# Mutating an antibody Fv against an RNA-binding S4 domain-containing protein

The target was an RNA-binding S4 domain-containing protein from Actinomycetes.

Target sequence: MAAEHEHTGGTVRVDSWIWCVRLTKSRSQAATACRAGHVKVNGERVKPAQAVKVGDEVRLLHAGRERVVVVSRLLAKRVGAPVAVEAYVDNSPPPPPRTDVLAMGLRDRGTGRPTKRDRRELERLHGRSRG

Starting Fv, with each chain numbered sequentially: VH: EVQLVESGGGLIQPGGSLRLSCAASGLIDDRDLLSWVRQAPGKGLEWVSVIKTKSFIAYADSVKGRFTISRDNSKNTLYLQMNSLRAEDTAVYYCARKGWGFDSWGQGTLVTVSS VL: DIQMTQSPSSLSASVGDRVTITCQASQDIDNNLNWYQQKPGKAPKLLIYDASKLQTGVPSRFSGSGSGTDFTFTISSLQPEDIATYYCQQDVSIPFTFGQGTRLEIK

A model of the two together, with the target as the first chain:
């Protein structure tokens, strides 16, 4: 039953909420992400005007990162970071592992190159971070 | 429309434990919040707990650390494990689904905590 | 936590009367306010969500209005089957909270 999916107007829009909780730097970025298909609510692509409610899962691909958050508080105004993090439960996957040639290079004096196995591992990790 | 039926209520001594169940007779999925709401005799409604998934669970302060909400989607069933029960936990416990409001409710099951 | 305060705690009215119940939130909740009816011995029933939107199947004599902190629930012409306790509930933030209830009797 999808009747409640059409609920709009008079409530907090997903683009506004994303901005209010500081997941984007501007509301325009959130709206652009919605139009680009980079925002899903409860697994479905949404328009920027889509209303959200407490309990909705918002998935956002933005700035090279996937955020998966569940709304615990609706906000009509952008708030500071301490308040923002209380407005959702953060279920985001960890950020992609960094390839760290410098970690190998605690100034490795002779052979700073990753092994073939290490390269395969690094390639696998980069592949996990697709959006 | 989802129909909800609670069970597991009864009389228990303070400090005891009970497990409430709520069986759903209709489709519920991870989009919907499932909740427990209680009502002490002659009193108003008090929200107790909500679950969407294992990664989204919340409790009223009055029950944190003592109550555990869970759901089994394969059985279409919501649970409330109540430990360290107190007299003030005496209430009718309702299972409810939350969409844009608590739009489906069970009939309630009575829990009485008394010596 | 957001406290919800209803007025009055109880009232009596005659069939055909216009009945008004108010609900006040301890902070701005925009329009995230729901109203429920609970008849004696029964579970609550959602009547109104988002302050003013009627739930499917609810008679049009029920209405709601308000935003921010002050909300009003109205029965335009009271019917005998409207004997119940009415609750408001904020839907803006966990933990969800209810008003203390308003018991409506018919004279």
């Amino acid at each position: 039953m999808a009747a409640e999916h059409e609920h709009t107007g008079g409530t907090v829009r997903v683009d506004s909420w994303i901005w209010c909780v500081r997941l984007t730097k501007s509301r325009s970025q959130a709206a652009t992400a919605c139009r680009a298909g980079h925002v899903k609510v409860n697994g479905e692509r949404v328009k920027p005007a889509q209303a959200v409610k407490v309990g909705d899962e918002v998935r956002l691909l933005h700035a090279g990162r996937e955020r998966v958050v569940v709304v615990s508080r609706l906000l009509a105004k952008r708030v500071g970071a301490p308040v923002a993090v209380e407005a959702y439960v953060d279920n985001s996957p960890p950020p992609p592992p960094r390839t760290d040639v410098l970690a190998m290079g605690l100034r490795d004096r002779g052979t700073g190159r990753p092994t073939k196995r290490d390269r395969r591992e690094l390639e696998r990790l980069h592949g996990r971070s697709r959006g | 429309e989802v129909q909800l039926v609670e069970s597991g209520g009864g009389l228990i001594q303070p400090g005891g434990s009970l497990r409430l169940s709520c069986a759903a007779s209709g489709l519920i999925d991870d989009r919907d919040l499932l909740s427990w709401v209680r009502q002490a005799p002659g009193k108003g409604l008090e929200w107790v707990s909500v679950i969407k998934t294992k990664s989204f669970i919340a409790y009223a302060d009055s029950v944190k650390g003592r109550f555990t909400i869970s759901r089994d989607n394969s059985k279409n069933t919501l649970y409330l494990q109540m430990n360290s029960l107190r007299a003030e936990d005496t209430a009718v416990y309702y299972c409810a689904r939350k969409g844009w409001g608590f739009d489906s409710w069970g009939q309630g099951t009575l829990v009485t905590v008394s010596s | 936590d957001i406290q919800m305060t209803q007025s009055p705690s109880s009232l009596s009215a005659s069939v055909g009367d216009r009945v008004t119940i108010t609900c006040q939130a301890s902070q701005d909740i925009d329009n995230n306010l729901n109203w429920y009816q609970q008849k004696p011995g029964k579970a609550p029933k959602l009547l109104i969500y988002d302050a003013s939107k009627l739930q499917t199947g609810v008679p049009s004599r029920f209405s709601g209005s308000g935003s921010g902190t002050d909300f009003t629930f109205t029965i335009s012409s009271l019917q005998p089957e409207d004997i119940a306790t009415y609750y408001c509930q904020q839907d803006v933030s966990i933990p969800f909270t209810f008003g203390q209830g308003t018991r409506l009797e018919i004279k």

All structures and binding outcomes here were predicted in silico, and none was measured.

## Around target Asn42, Gly55 and Ser72

Step 1 was heavy R31N, in CDR-H1, where Arg31 lay against target Asn42. Neither the starting design nor the variant was clearly the better predicted binder, so the start remained the working design. Asn31 reached the same residue, which suggests that this contact did not need arginine's length or charge.

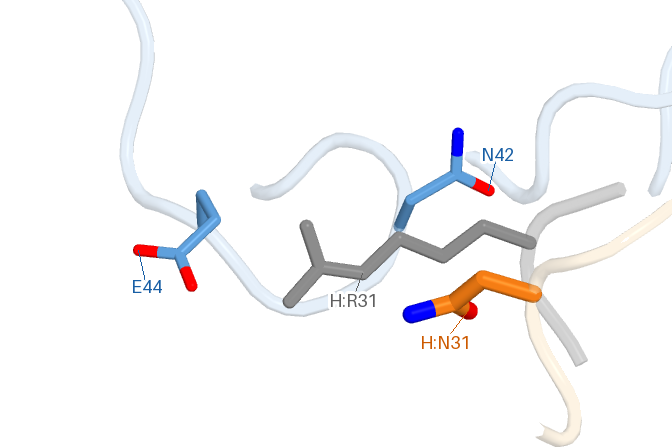
Heavy R31N near target Asn42 and Glu44, with the old side chain gray, the new one orange and target residues blue. These views use one predicted model apiece and draw its polar contacts as dashes; the discussion ignores those that don't recur across predictions.

Step 2 was light S93P/I94F, in CDR-L3. Ser93 touched target Arg73, while Ile94 rested on target Val54 and shared a backbone hydrogen bond with Ser72. The pair made the Fv a far weaker predicted binder and was dropped. The model could not place the variant reliably. Proline may have distorted the loop, or phenylalanine may have crowded Val54, but the effects could not be separated.

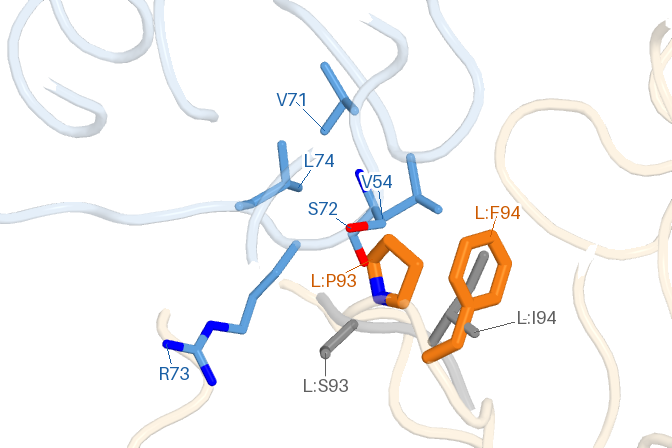
Light S93P/I94F laid onto the working design's pose, with target Val54 and Val71 to Leu74.

Step 3 was heavy K52S/S55A, in CDR-H2. Lys52 hydrogen-bonded to target Asn42 and the Gly55 backbone and lay against Gly55 and Val70, whereas Ser55 only grazed target Val89 and Asn91. Modelled binding fell, and the pair was discarded. Neither new residue held a lasting contact, the pose moved, and heavy Trp100 lost target Ala51 and Val52. Losing lysine's reach was the likelier cause, though S55A may have contributed.

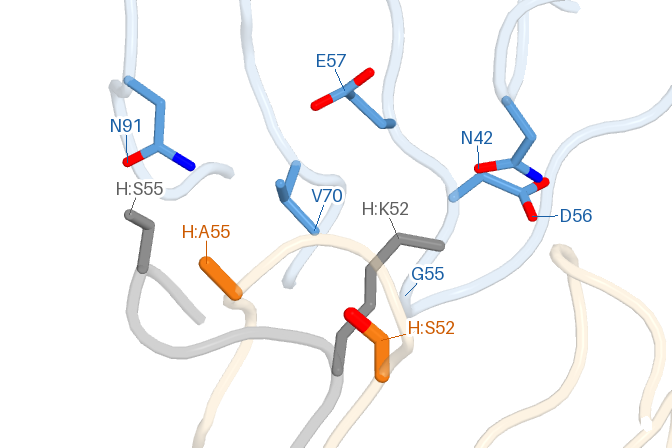
Heavy K52S/S55A with target Asn42, Gly55, Asp56, Glu57, Val70 and Asn91.

Step 4 was heavy A58F, further along CDR-H2, where Ala58 had no consistent contact with the target. Of the two, the variant was the better predicted binder, and it became the working design. Phe58 settled onto target Ser72 and Val89, its ring probably covering surface that a methyl group could not reach. Heavy Ser55 also gained a hydrogen bond to target Asn91, while heavy Lys52 lost its bond to Asn42.

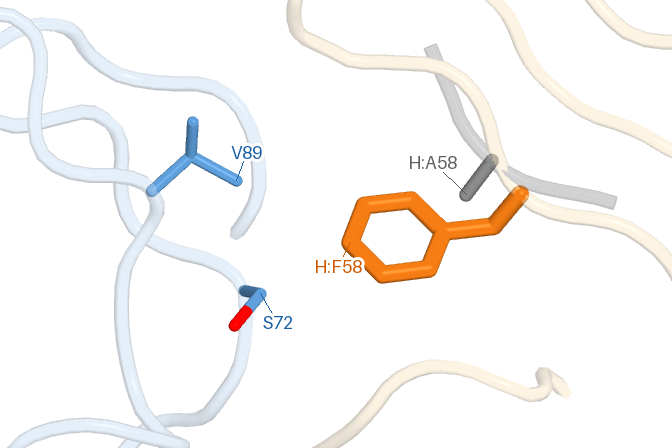
Heavy A58F beside target Ser72 and Val89.

## CDR-L3 and CDR-H2

Step 5 was light V92P. Val92 leaned on target Leu74, and their backbones were hydrogen-bonded. The mutation left the Fv far less potent in the model and was not kept. Pro92 preserved both interactions, but the pose moved and neighboring light Ser93 came off target Arg73. Proline's restricted backbone may have forced the loop into a less suitable shape.

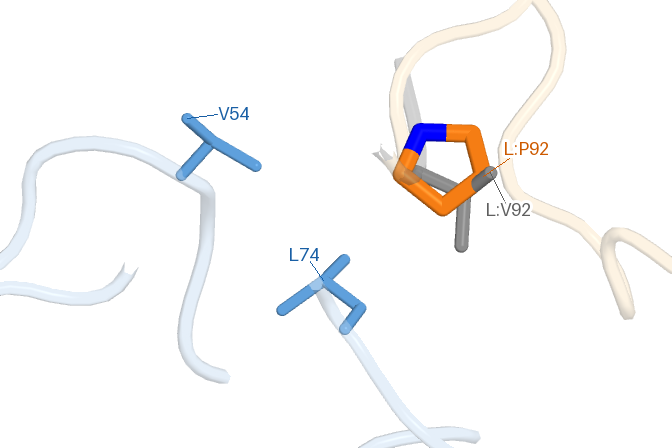
Light V92P with target Val54 and Leu74.

Step 6 tried light D91E, where Asp91 only skimmed target Val54 and Leu74. Predicted binding held about steady, and the working design kept aspartate. Glu91 was just as marginal, so an extra methylene carrying the same charge apparently reached nothing useful.

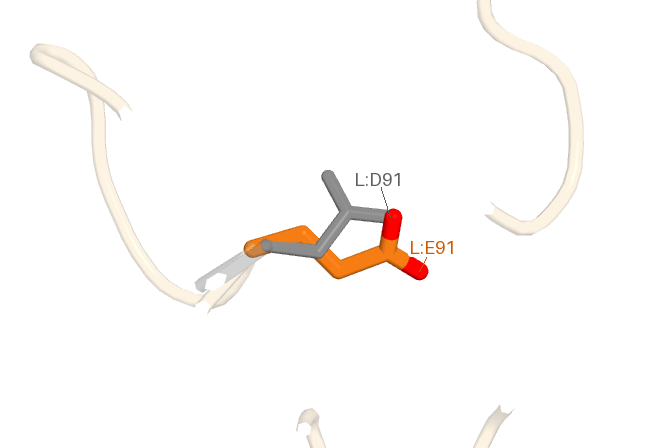
Light D91E, with no target residue near enough to be drawn.

Step 7 was heavy F58N, replacing the ring that covered target Ser72 and Val89. The working design was the better predicted binder of the two and stayed in place. Asn58 made no persistent contact and the pose changed, although heavy Lys52 recovered its bond to target Asn42. Like alanine, asparagine was probably too short for this patch, and its polar amide a poor match for valine.

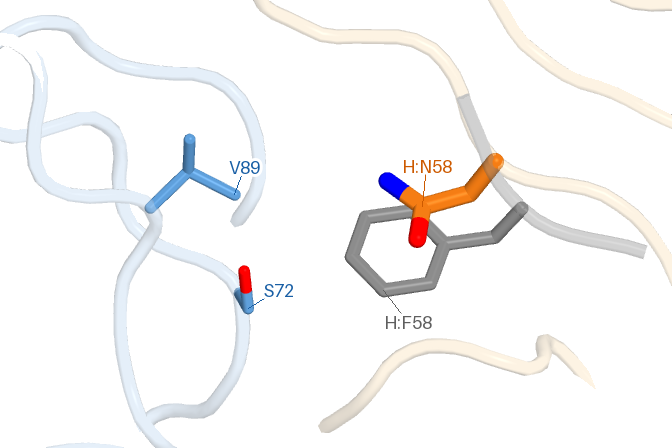
Heavy F58N beside target Ser72 and Val89.

Step 8 was light F96R, at the end of CDR-L3, where Phe96 sat against target Val54. This made the Fv a much weaker binder in the prediction and was set aside. No dependable pose emerged. A likely reason is that it put a charged group against a hydrophobic side chain, where shedding water is costly.

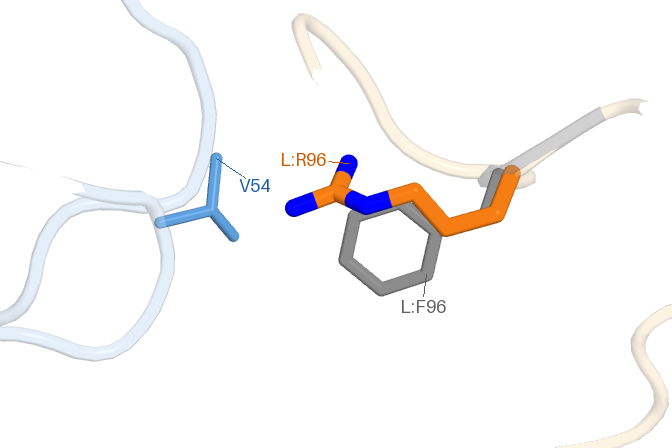
Light F96R laid onto the working design's pose, next to target Val54.

Step 9 tried heavy K52N. In the working design, Lys52 hydrogen-bonded to the target's Gly55 backbone and lay along Val70. Modelled binding dropped sharply, so lysine stayed. The variant could not be positioned with confidence. Together with the serine in step 3, this suggests that a short polar residue could not replace a long aliphatic stem with an amine at its tip.

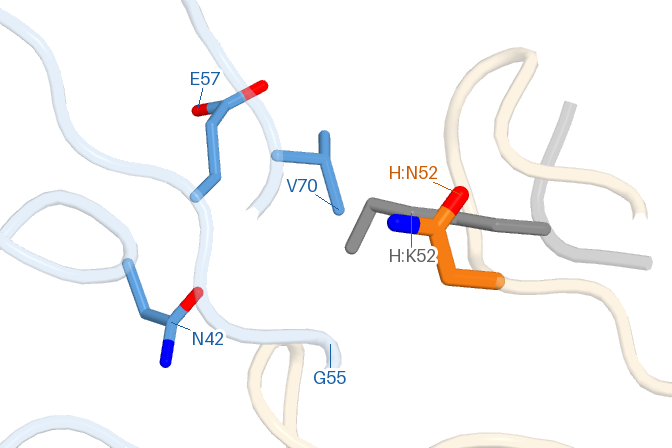
Heavy K52N with target Asn42, Gly55, Glu57 and Val70.

Step 10 was light F96Y, adding a hydroxyl to the ring that touched target Val54. Of the two, the working design was by far the better predicted binder, and it was retained. Tyr96 still met Val54, but the pose shifted and heavy Leu33 lost that residue. New salt bridges from light Asp50 and Asp91 to target Lys53 did not compensate. With arginine also faring badly, the site seemed to have little room for added length or polarity.

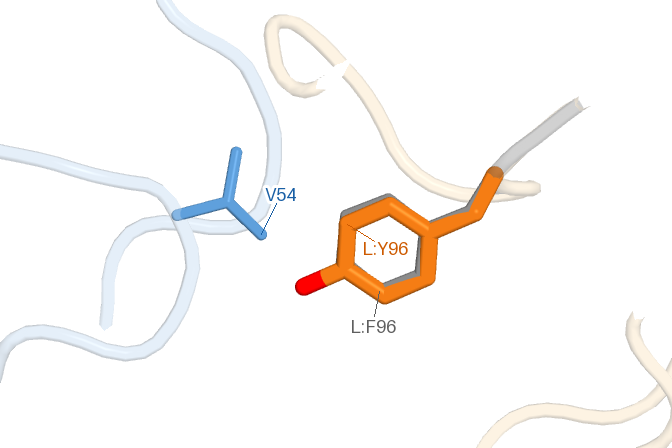
Light F96Y next to target Val54, with the old binder laid onto the new pose.

## Along the target's Val70 to Ala76 stretch

Step 11 was light V92W, where valine's contact was with target Leu74, through packing and a backbone hydrogen bond. The mutation made the Fv more potent in the model and joined heavy A58F in the working design. Trp92 kept those interactions and spread onto target Val12, Leu75 and Ala76. It also hydrogen-bonded to the Leu74 backbone, presumably through its indole NH. The broad ring probably covered a hydrophobic patch that valine had left mostly exposed, without proline's backbone restrictions.

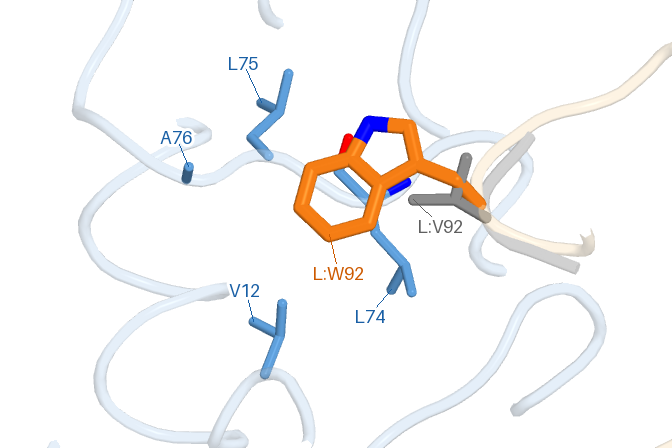
Light V92W among target Val12, Leu74, Leu75 and Ala76.

Step 12 combined heavy F58L with light S93I. Phe58 covered target Ser72 and Val89, and Ser93 touched target Arg73. Predicted binding fell steeply, and neither mutation was kept. Ile93 still met Arg73, but Leu58 merely brushed Ser72, and nearby heavy Lys52, Ser55 and Phe56 lost contact with target Val70, Asn91 and Val71, respectively. Leucine may have been an inadequate substitute for the flat ring, though isoleucine could have shared the responsibility.

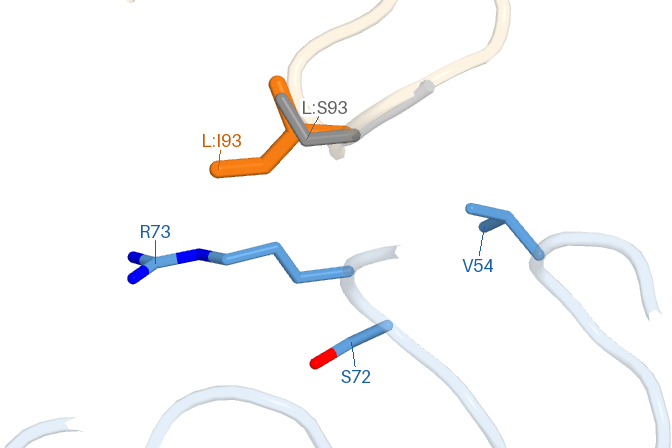
Light S93I with target Val54, Ser72 and Arg73.

Step 13 was light S93D alone, again replacing the serine against target Arg73. The working design was much the better predicted binder and went forward unchanged. An acid beside an arginine might have formed a salt bridge, but the model found no trustworthy pose, leaving no contacts to explain the result. Since proline and isoleucine had also appeared in weaker variants, this position may need a small, neutral residue that leaves the loop's shape undisturbed.

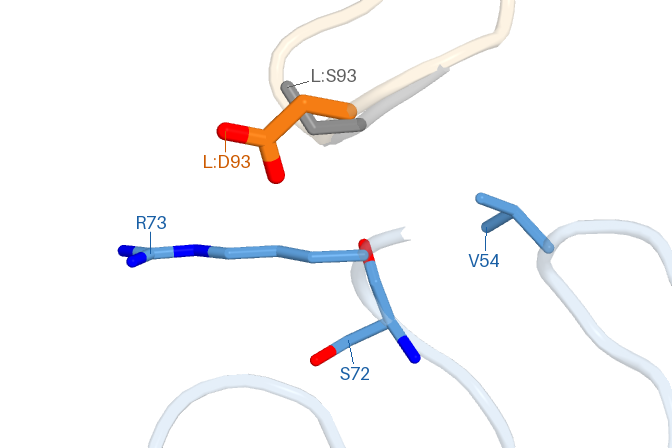
Light S93D laid onto the working design's pose, with target Val54, Ser72 and Arg73.

Step 14 paired heavy F56I with light D91E. Phe56 stretched across target Val70, Val71, Ser72 and Val89, while Asp91 hardly reached target Val54 and Leu74. The pair left the Fv far less potent in the model and was dropped. Its placement on the target was unresolved. D91E alone had made little difference, albeit before Trp92 arrived next door, so F56I was the likelier cause. A branched side chain probably could not lie across these strands as the ring did.

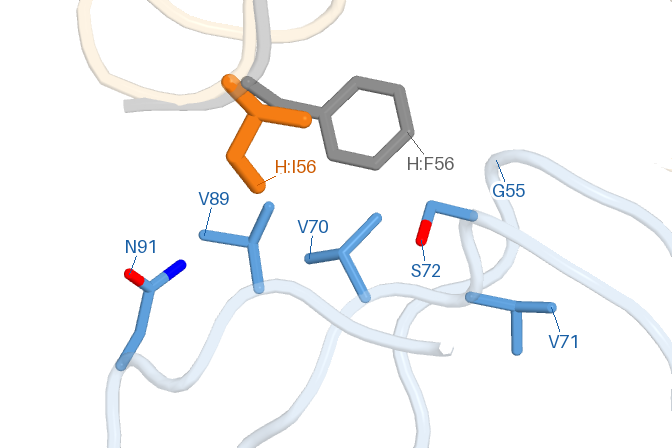
Heavy F56I laid onto the working design's pose, with target Gly55, Val70, Val71, Ser72, Val89 and Asn91.

## Around target Gly10 and Lys53

Step 15 tried light D30L/N31K, in CDR-L1. Asp30 was only loosely in touch with target Gly10, Thr11 and Val12, and Asn31 rested on Gly10. Predicted binding rose, and both mutations entered the working design. Leu30 and Lys31 made essentially the same contacts as their predecessors, so the contacts did not explain the gain. The loop's more positive charge or greater nonpolar surface may have helped, but neither mutation was tested alone.

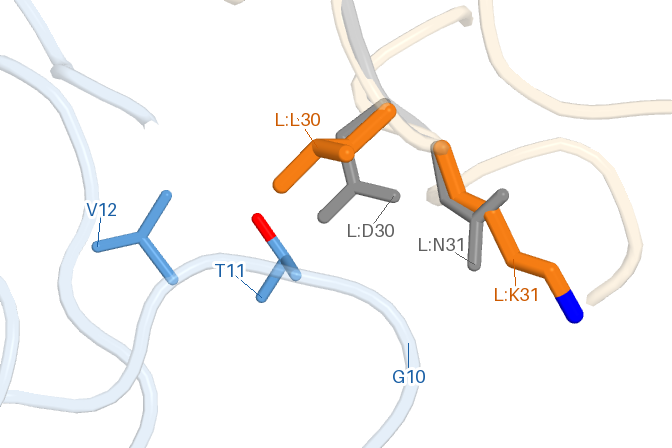
Light D30L/N31K beside target Gly10, Thr11 and Val12.

Step 16 was heavy L33Y/G99K. Leu33, in CDR-H1, lay against target Gly55, and Gly99, in CDR-H3, just grazed target Lys53. The working design was the better predicted binder by a wide margin and was kept. Tyr33 touched target Val54 and Gly55 and hydrogen-bonded to the Gly55 and Asp56 backbones, while Lys99 found no regular partner. Meanwhile, heavy Lys52 lost target Val70, and heavy Phe56 lost Val71 and Ser72. Tyrosine's bulk may have displaced CDR-H2, or replacing the flexible glycine may have strained CDR-H3.

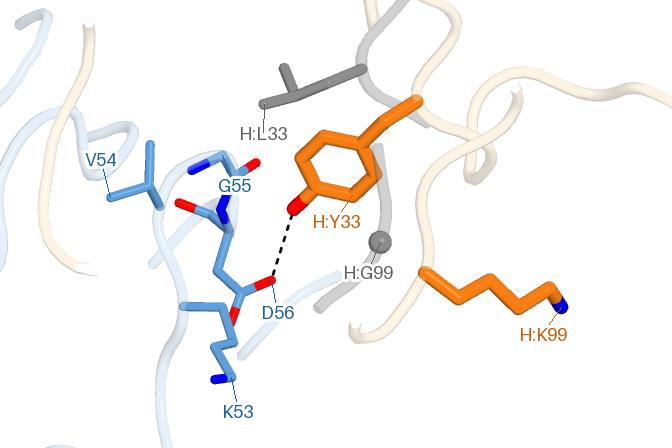
Heavy L33Y/G99K with target Lys53, Val54, Gly55 and Asp56.

## The resulting interface

The best design overall carried heavy A58F and light D30L/N31K/V92W. It was predicted to bind far better than the start, with a confidently modelled interface.

Final Fv: VH: EVQLVESGGGLIQPGGSLRLSCAASGLIDDRDLLSWVRQAPGKGLEWVSVIKTKSFIFYADSVKGRFTISRDNSKNTLYLQMNSLRAEDTAVYYCARKGWGFDSWGQGTLVTVSS VL: DIQMTQSPSSLSASVGDRVTITCQASQDILKNLNWYQQKPGKAPKLLIYDASKLQTGVPSRFSGSGSGTDFTFTISSLQPEDIATYYCQQDWSIPFTFGQGTRLEIK

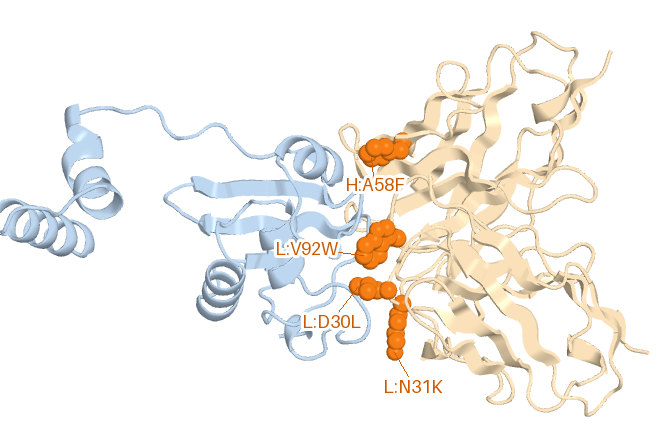
The whole final complex, with the target pale blue, the binder pale orange and the side chains that differ from the start as orange spheres.

The predictions favored aromatic rings on the target's nonpolar patches: heavy Phe56 and Phe58 over the Val70 to Ser72 stretch and Val89, light Trp92 over Val12 and Leu74 to Ala76, and light Phe96 on Val54. They also favored a long lysine at heavy 52 to reach the target's Gly55 backbone, and serine at light 93, between the residues whose backbones bonded to target Leu74 and Ser72.

At the edge, light Leu30 and Lys31 were favored as a pair, while heavy 31 and light 91 each tolerated the substitution tried. Heavy Trp100 lay against target His7 and Ala51 to Lys53, but was never mutated, so its importance remained untested.

The predictions argued against proline at light 92, aspartate at light 93, added polarity or length at light 96, and short side chains at heavy 52 or 58. Swapping the CDR-H2 rings for branched residues also looked unfavorable, though this was only tried in pairs. New hydrogen bonds and salt bridges did not rescue variants that disturbed the existing packing.